Side-chain swaps in a nanobody against a bacterial UPF0125 protein

A loop serine, flanked by a tyrosine and a lysine, is the landmark of this site on the bacterial UPF0125 protein SAMN05660284_01215: all three binding loops (CDRs) of the starting nanobody reach it. Every structure and outcome here is a computer prediction, with binding judged from the modelled interface and nothing measured in the laboratory.

Target sequence: MTEQAIHVEVAYAKQDQQKTIAVKLPAGSTVEEAIRKSGILAEFPEIDLAVNKIGIYSKACKLDTALRDKDRVEIYRPLIADPKEVRKQRAAEGKPMKKGSGMQEA

Starting nanobody: EVQLVESGGGLVQPGGSLTLSCAASGFTGIFYNMAWYRQAPGKKRELVAGIQSDGRTYYMDSVKGRFTISRDNAKNSVYLQMNSLRAEDTAVYYCAAIGRFALFDEDYFGYWGQGTLVTVSS

Predicted starting complex, target first:
Amino acid sequence: MTEQAIHVEVAYAKQDQQKTIAVKLPAGSTVEEAIRKSGILAEFPEIDLAVNKIGIYSKACKLDTALRDKDRVEIYRPLIADPKEVRKQRAAEGKPMKKGSGMQEA
Amino acid sequence: EVQLVESGGGLVQPGGSLTLSCAASGFTGIFYNMAWYRQAPGKKRELVAGIQSDGRTYYMDSVKGRFTISRDNAKNSVYLQMNSLRAEDTAVYYCAAIGRFALFDEDYFGYWGQGTLVTVSS
């Protein structure tokens, strides 16, 4: 059944709310394809795939990760208030910035 | 005010068992992610185990098969059954929680307990 569709979700978890969108895709579709087809980027223009961390069920993943049926792709809020600084720091170091944890109080 | 309170720590011999509990108060709704972290003296705090509201679990490699995380959504409580304890398990154990989708990354957790000390010593 090489043409079988998969049913996945794409979710965006903001600081105080979250949204989940159901998406039907061909088997073998990637995380990035699900995000773009969902329309979530148009609905939330603050999302920047170079800045926001992405995961499947709370485990980090790459945009080219192949999806399985019933996966939930999760887009997480940035840990640093300035997205330009986050991208600059990650490019220079290649690891998470500890300053982000100090900005997540209560 | 949201509060997380750990209990069940103490002194135990190698090979022994302890059960940690974490009770939440003051939170409206169900925490999506709950986790146990630990910090030994002079070391960075590390994820021990995590659990999602739907029951999916995650464990650090060194505790797989020895520790079991569980939760009670009705009570907003999380538990850690620790078996076959070793000296390297000695640490302060922290309960952590968040009310939305998040990585099991300590920087995403918004609520933390004060910690409970576990000492494994012969």
């Amino acid at each position: 059944m090489t043409e079988q569709a998969i049913h996945v979700e794409v979710a965006y978890a903001k600081q105080d709310q979250q949204k989940t969108i159901a998406v039907k895709l061909p088997a073998g579709s990637t995380v990035e394809e699900a995000i773009r087809k969902s329309g979530i980027l148009a609905e939330f223009p603050e999302i920047d795939l170079a800045v926001n961390k992405i995961g499947i069920y709370s485990k980090a993943c790459k945009l080219d990760t192949a999806l399985r049926d019933k996966d939930r792709v999760e887009i997480y809020r940035p840990l640093i208030a300035d997205p330009k600084e986050v991208r600059k720091q990650r490019a220079a170091e290649g690891k998470p910035m500890k300053k982000g944890s100090g900005m997540q109080e209560a | 005010e949201v509060q997380l309170v750990e209990s069940g720590g103490g002194l135990v011999q190698p090979g022994g068992s302890l059960t940690l509990s974490c009770a939440a108060s003051g939170f409206t709704g169900i925490f999506y992610n709950m986790a146990w972290y630990r910090q030994a003296p002079g070391k960075k705090r590390e994820l021990v185990a995590g659990i999602q509201s739907d029951g999916r679990t995650y464990y650090m490699d060194s505790v797989k098969g020895r520790f079991t995380i569980s939760r009670d959504n009705a009570k907003n409580s999380v538990y850690l059954q620790m078996n076959s304890l070793r000296a390297e398990d000695t640490a302060v154990y922290y309960c952590a929680a968040i009310g939305r989708f998040a990585l099991f990354d300590e920087d995403y957790f918004g609520y933390w307990g004060q910690g409970t000390l576990v000492t494994v010593s012969s």

Residues are numbered sequentially along each chain, without an antibody numbering scheme, which makes the target's serine S58. Each variant is built on and compared with the parent sequence, meaning the best design up to that point.

1. What happens when the binder's CDR3 takes R100M + F101V + Y108L? Predicted binding is greatly reduced. In the parent sequence, R100 hydrogen-bonds to the backbone of target K14 and Q15, F101 lies against target A11, A13, Q18, R72 and E74, and Y108 rests on target Y76 and L79. The variant has no reliable pose. Losing two rings and a hydrogen-bonding arginine plausibly strips away much of the interface, but no single swap can be blamed.

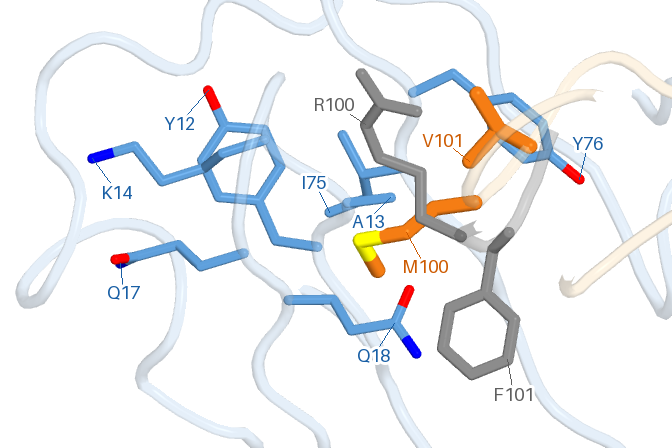
F101V and R100M overlaid on the parent pose near target A13, K14 and Q18, with old side chains gray, new ones orange and target residues blue. Throughout, dashed lines are the polar contacts of just the one model drawn; only those that persist from model to model count as bonds in the text.

2. How does Y111K, at the end of CDR3, fare? It is predicted to destabilize the complex severely. Binder Y111 has no consistent contact with the target at this stage, and the lysine variant cannot be placed with confidence, so contacts do not explain the result. The added positive charge may be unwelcome.

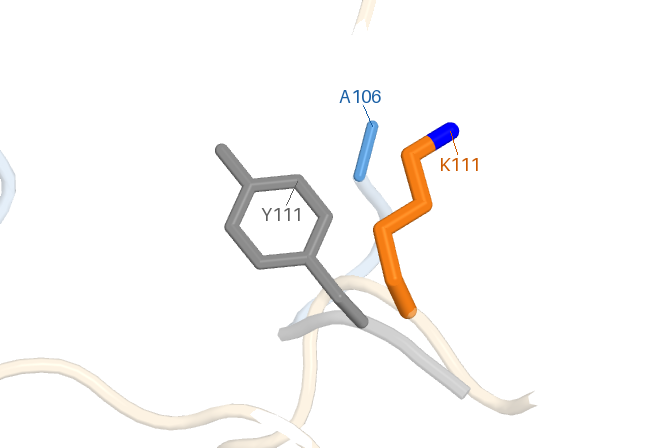
Y111K overlaid on the parent pose, with target A106.

3. What does R56V do in CDR2? It gives a poorer predicted binder. Binder R56 lies against the ring of target Y57, a pairing that suits arginine's long chain and flat guanidinium group. A short, branched valine probably cannot reach as far, although the variant's pose is too uncertain to confirm this.

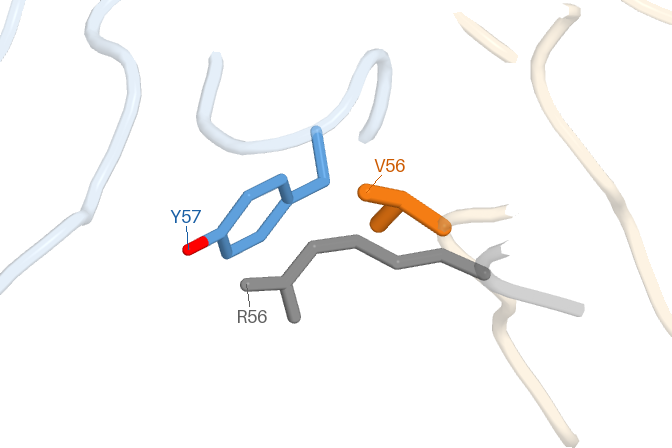
R56V beside target Y57.

4. How does the complex respond to F104L in CDR3? Predicted binding is improved, and this variant becomes the parent sequence. Binder F104 touches target S58 and shares a backbone-to-backbone hydrogen bond with it. Leucine keeps that bond, while packing against S58 is lost both here and at binder L103. The ring thus seems dispensable in this setting, though the contacts do not show why leucine is preferred.

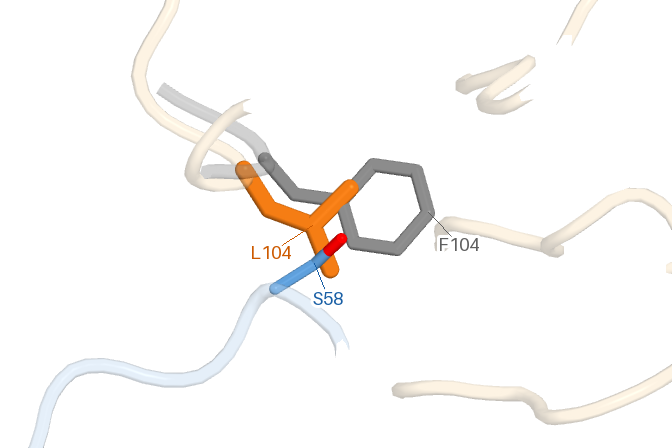
F104L beside target S58.

5. What is the effect of adding a hydroxyl through F101Y? The result is a far poorer predicted binder. Binder F101 sits on the target's strands, against A11, Q18, R72 and E74, and its backbone hydrogen-bonds to Q18. No dependable pose emerges with tyrosine. Perhaps the hydroxyl lacks room or a partner in the arrangement this particular parent adopts.

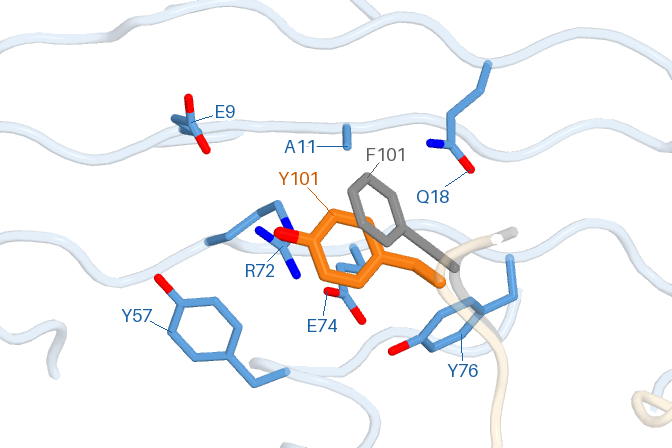
F101Y overlaid on the parent pose among target A11, Q18, R72 and E74.

6. Next door, what follows from R100T? The swap is predicted to stabilize the complex and is carried forward alongside F104L. Binder R100 hydrogen-bonds to the backbone of target K14 and Q15. Threonine retains the K14 bond, gives up the one to Q15, and settles against target D16, Q17 and Q18. A compact polar side chain may let CDR3 fit this turn more closely.

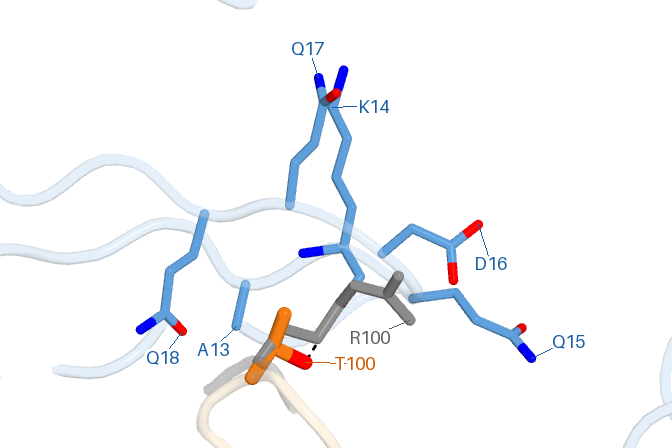
R100T near target A13 through Q18, with the earlier binder overlaid on the new pose.

7. What does L103W do in the middle of CDR3? It sharply reduces predicted binding. Binder L103 nestles among target K53, K59, A60 and Y76, where the hydrocarbon stems of the lysines can offer a nonpolar surface. Tryptophan is also hydrophobic but much bulkier, so crowding is a reasonable guess for a variant that finds no clear placement.

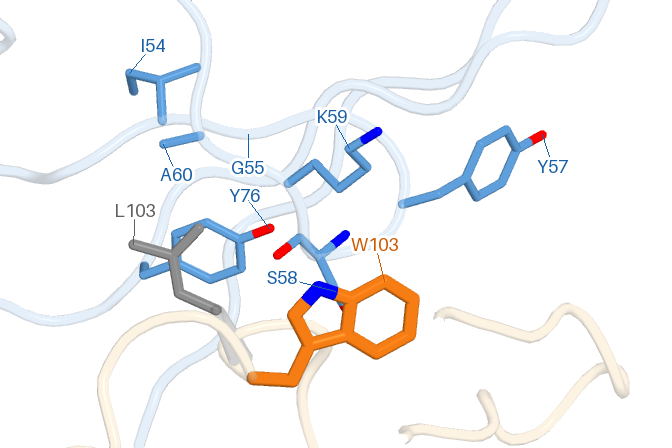
L103W overlaid on the parent pose near target S58, K59, A60 and Y76.

8. Farther along CDR3, how does Y108D compare with the parent sequence? It is a much poorer predicted binder. Binder Y108 spreads across target Y76, R77 and L79. Aspartate might seem a natural partner for that arginine, but the variant yields no trustworthy pose. A short, charged group probably cannot replace the ring's broad contact.

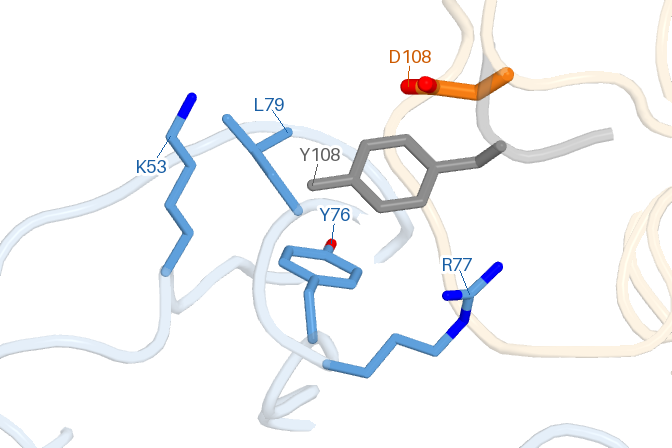
Y108D with target K53, Y76, R77 and L79.

9. What comes of reversing a CDR3 charge with E106R? Predicted binding falls steeply. Binder E106 has no lasting partner on the target, and the variant's position is unresolved, leaving the contacts uninformative. One possibility is electrostatic: nearby binder residues meet target K53, K59 and R77, a basic surface that could disfavor another positive charge.

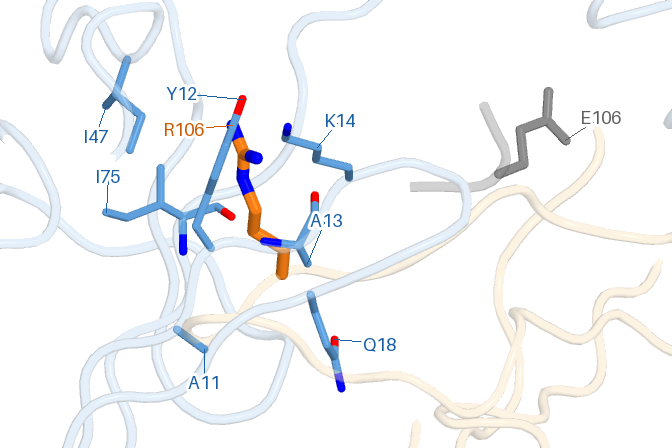
E106R overlaid on the parent pose, with target A11, A13, K14 and Q18.

10. How does CDR3 respond to I98T + L103E + E106K? The combination is predicted to destabilize the complex greatly. In the parent sequence, I98 only grazes target Q15 and R77, L103 sits among target K53, K59, A60 and Y76, and E106 makes no regular contact. The variant has no settled pose. Putting a charge in leucine's place and making position 106 positive could both be costly, but their effects cannot be separated.

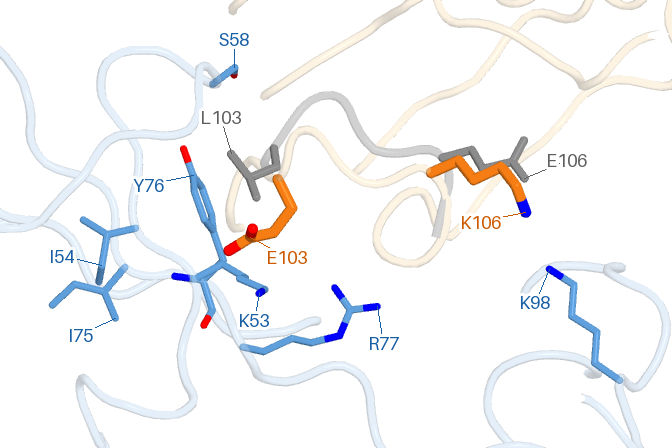
L103E and E106K overlaid on the parent pose near target K53, S58, Y76 and R77.

11. What about Y108M, which puts a flexible, nonpolar chain in place of the ring? Predicted binding is greatly reduced. Methionine could in principle cover target Y76, R77 and L79 as binder Y108 does, yet no convincing pose results. Taken with the aspartate variant, this suggests that the patch favors tyrosine's flat shape, or its hydroxyl, beyond simple hydrophobicity.

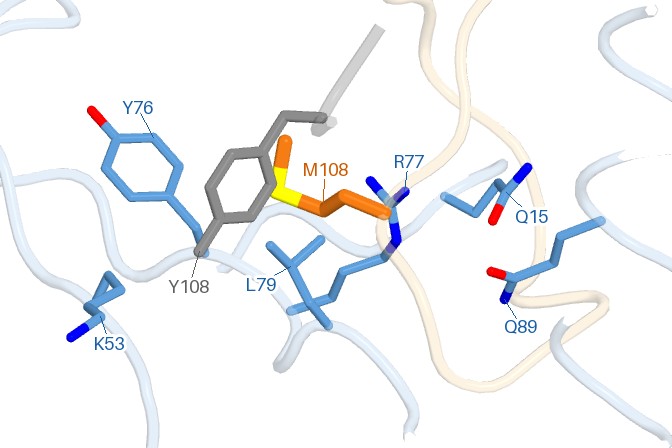
Y108M overlaid on the parent pose near target Y76, R77 and L79.

12. What is the outcome of R56A + D107E + Y108S? This variant is a far poorer predicted binder. The swaps alter binder R56, which leans on target Y57, D107, which touches target L79, and Y108, which covers target Y76, R77 and L79. The new contacts cannot be read reliably. The loss agrees with the single swaps at 56 and 108, and says little about glutamate at 107.

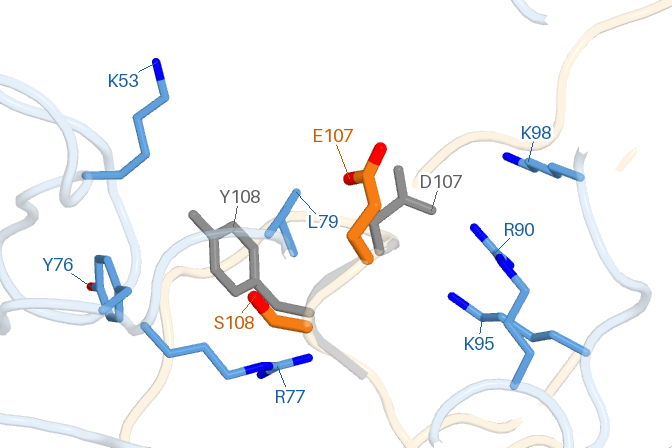
D107E and Y108S overlaid on the parent pose near target Y76, R77 and L79.

13. How does Y32A + N33Q + L104D, spanning CDR1 and CDR3, turn out? It is predicted to destabilize the complex strongly. Binder Y32 has no persistent contact in this parent, but N33 hydrogen-bonds to target S58, and L104 here both touches that serine and pairs with its backbone. A longer amide and a new charge may disturb the fit around S58, though with several swaps and an uncertain pose the cause stays open.

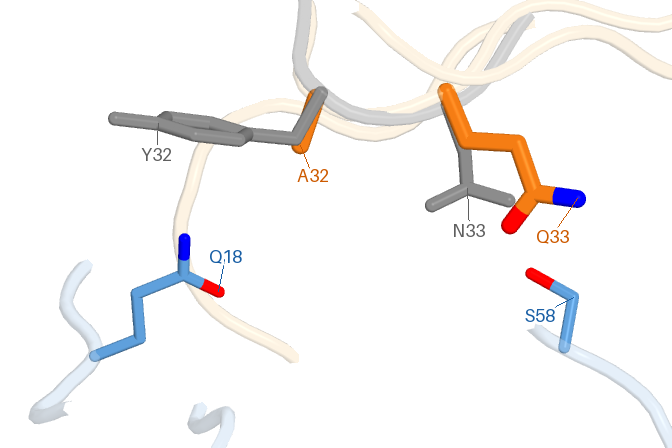
Y32A and N33Q overlaid on the parent pose, with target Q18 and S58.

14. What does N33W + D54G + T100R, a swap in each CDR, produce? Predicted binding is essentially unchanged, and the parent sequence stays. Binder W33 keeps the hydrogen bond to target S58 and adds packing, while G54 loses a glancing touch on target Y57. Binder R100 bonds to the backbone of target Q15 instead of K14. As the pose shifts, binder Y32 gains contacts with target S58 and E74, but packing is lost from binder Q52, L103 and Y108 to target Y57, K59 and Y76, respectively. Gains and losses appear to cancel.

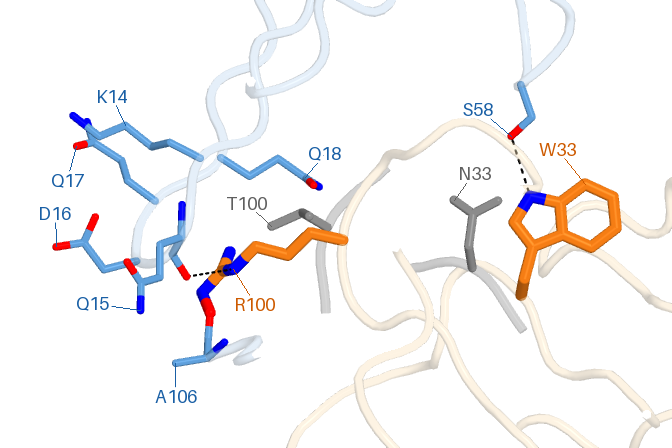
T100R and N33W with target K14 through Q18 and S58.

15. What happens with F101Y + L104F + G110D in CDR3? Predicted binding is improved, and all three swaps enter the parent sequence. The pose shifts, and binder D110 forms a salt bridge with target R77 where glycine had no regular contact, although it also approaches the like-charged target D16. Binder Y101 keeps phenylalanine's packing and adds target Y76, but loses the backbone bond to target Q18. Binder F104 touches target S58 without the backbone pairing. Elsewhere, binder Y58 gains a hydrogen bond to the backbone of target Y57, and binder T100 reaches target A13. Since F101Y alone fares badly, its companions may allow a pose that accommodates it. The salt bridge is a plausible contributor, but no variant isolates it.

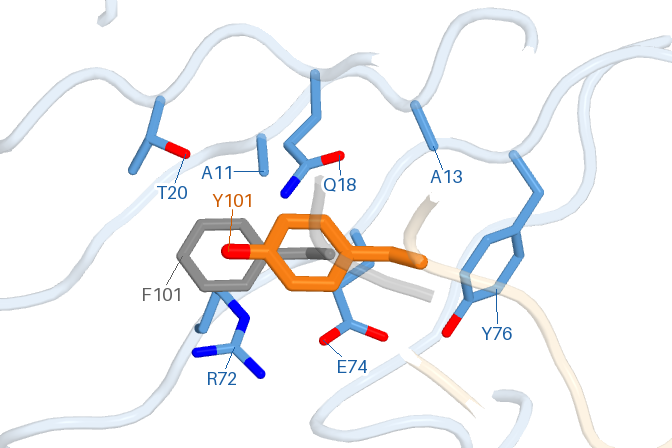
F101Y among target A11, Q18, R72, E74 and Y76.

16. How does A102W in CDR3 affect the complex? Predicted binding drops sharply. Binder A102 hydrogen-bonds through its backbone to target S58 and lies between Y101 and L103, both pressed against the target. The variant cannot be positioned reliably, and a likely reading is that a large indole does not fit where the loop runs so close.

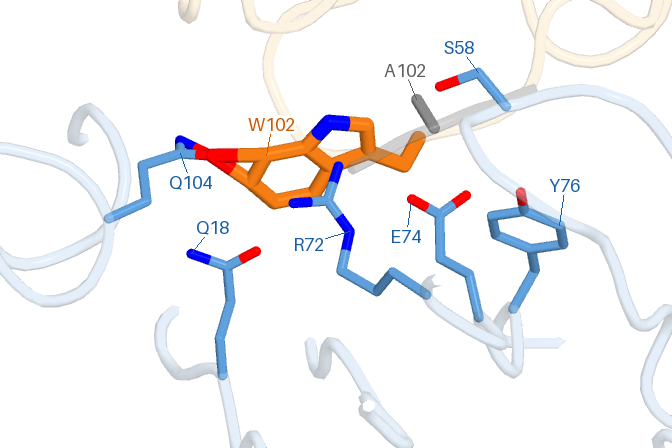
A102W with target Q18, S58, R72, E74 and Y76.

17. What does an acidic side chain do in Y111E? Predicted binding stays about the same, so the parent sequence is retained. Binder Y111 now hydrogen-bonds to target D16, whereas glutamate holds no steady contact. In the shifted pose, binder D105 gains a salt bridge with target K53, and binder T100 and D110 both lose their proximity to target D16. Better electrostatics may offset the lost contacts. The contrast with Y111K hints that charge matters here, although the parents differ.

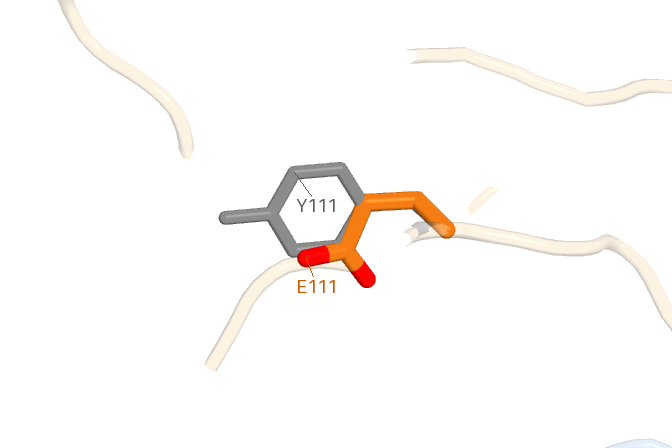
Y111E with the earlier binder overlaid on the new pose and no target residue near enough to draw.

18. How does Y101R fare? It is a far poorer predicted binder. Arginine still lies against target Q18, R72 and E74, but it gives up tyrosine's contacts with target A11 and Y76 and brings a positive charge close to R72. Binder T100 also loses target A13. Repulsion and lost ring packing probably outweigh any attraction to the target's E74.

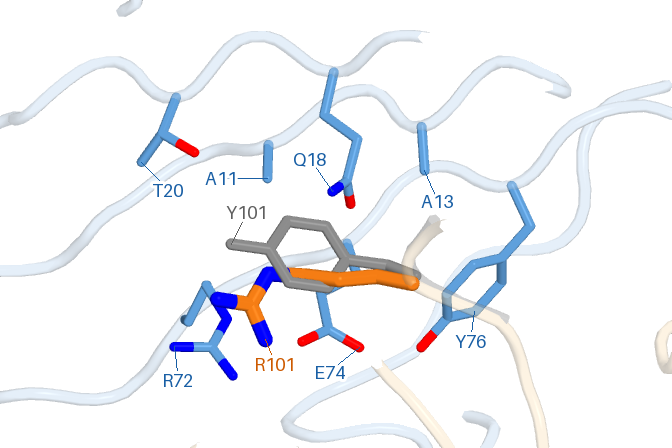
Y101R among target A11, Q18, R72, E74 and Y76.

The best design overall is variant 15, which differs from the start by R100T + F101Y + G110D, position 104 having returned to phenylalanine. It is a far better predicted binder than the starting nanobody, and its interface is modelled with moderate confidence.

Final sequence: EVQLVESGGGLVQPGGSLTLSCAASGFTGIFYNMAWYRQAPGKKRELVAGIQSDGRTYYMDSVKGRFTISRDNAKNSVYLQMNSLRAEDTAVYYCAAIGTYALFDEDYFDYWGQGTLVTVSS

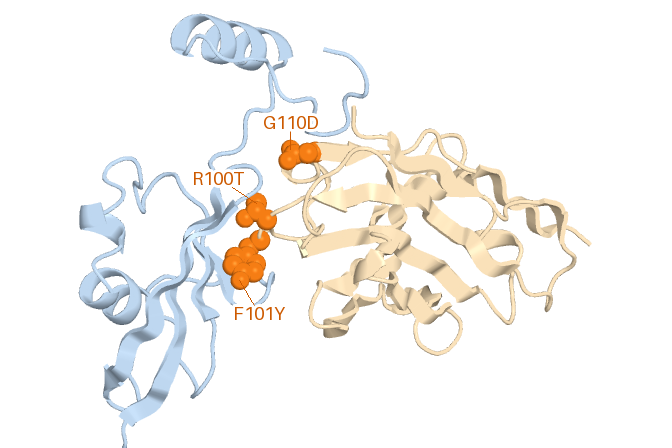
The whole final complex, with the target pale blue, the binder pale orange and the side chains that differ from the start as orange spheres.

For this target, the predictions favor an interface carried mainly by CDR3. Binder position 101 suits an aromatic ring against target A11, Q18, R72 and E74, with tyrosine favored only in the company of F104 and D110. Leucine at 103 fits among target K53, K59, A60 and Y76, and tyrosine at 108 covers target Y76, R77 and L79. Threonine suits position 100, and aspartate at 110 can pair with target R77, though its separate value is untested. Around target Y57 and S58, the favored binder keeps a long arginine at 56, a hydrogen-bonding side chain at 33, a small residue at 102, and leucine or phenylalanine at 104.

The predictions argue against tryptophan at binder positions 102 and 103, replacing the ring at 108, shortening R56, and placing a positive charge at 101, 106 or 111.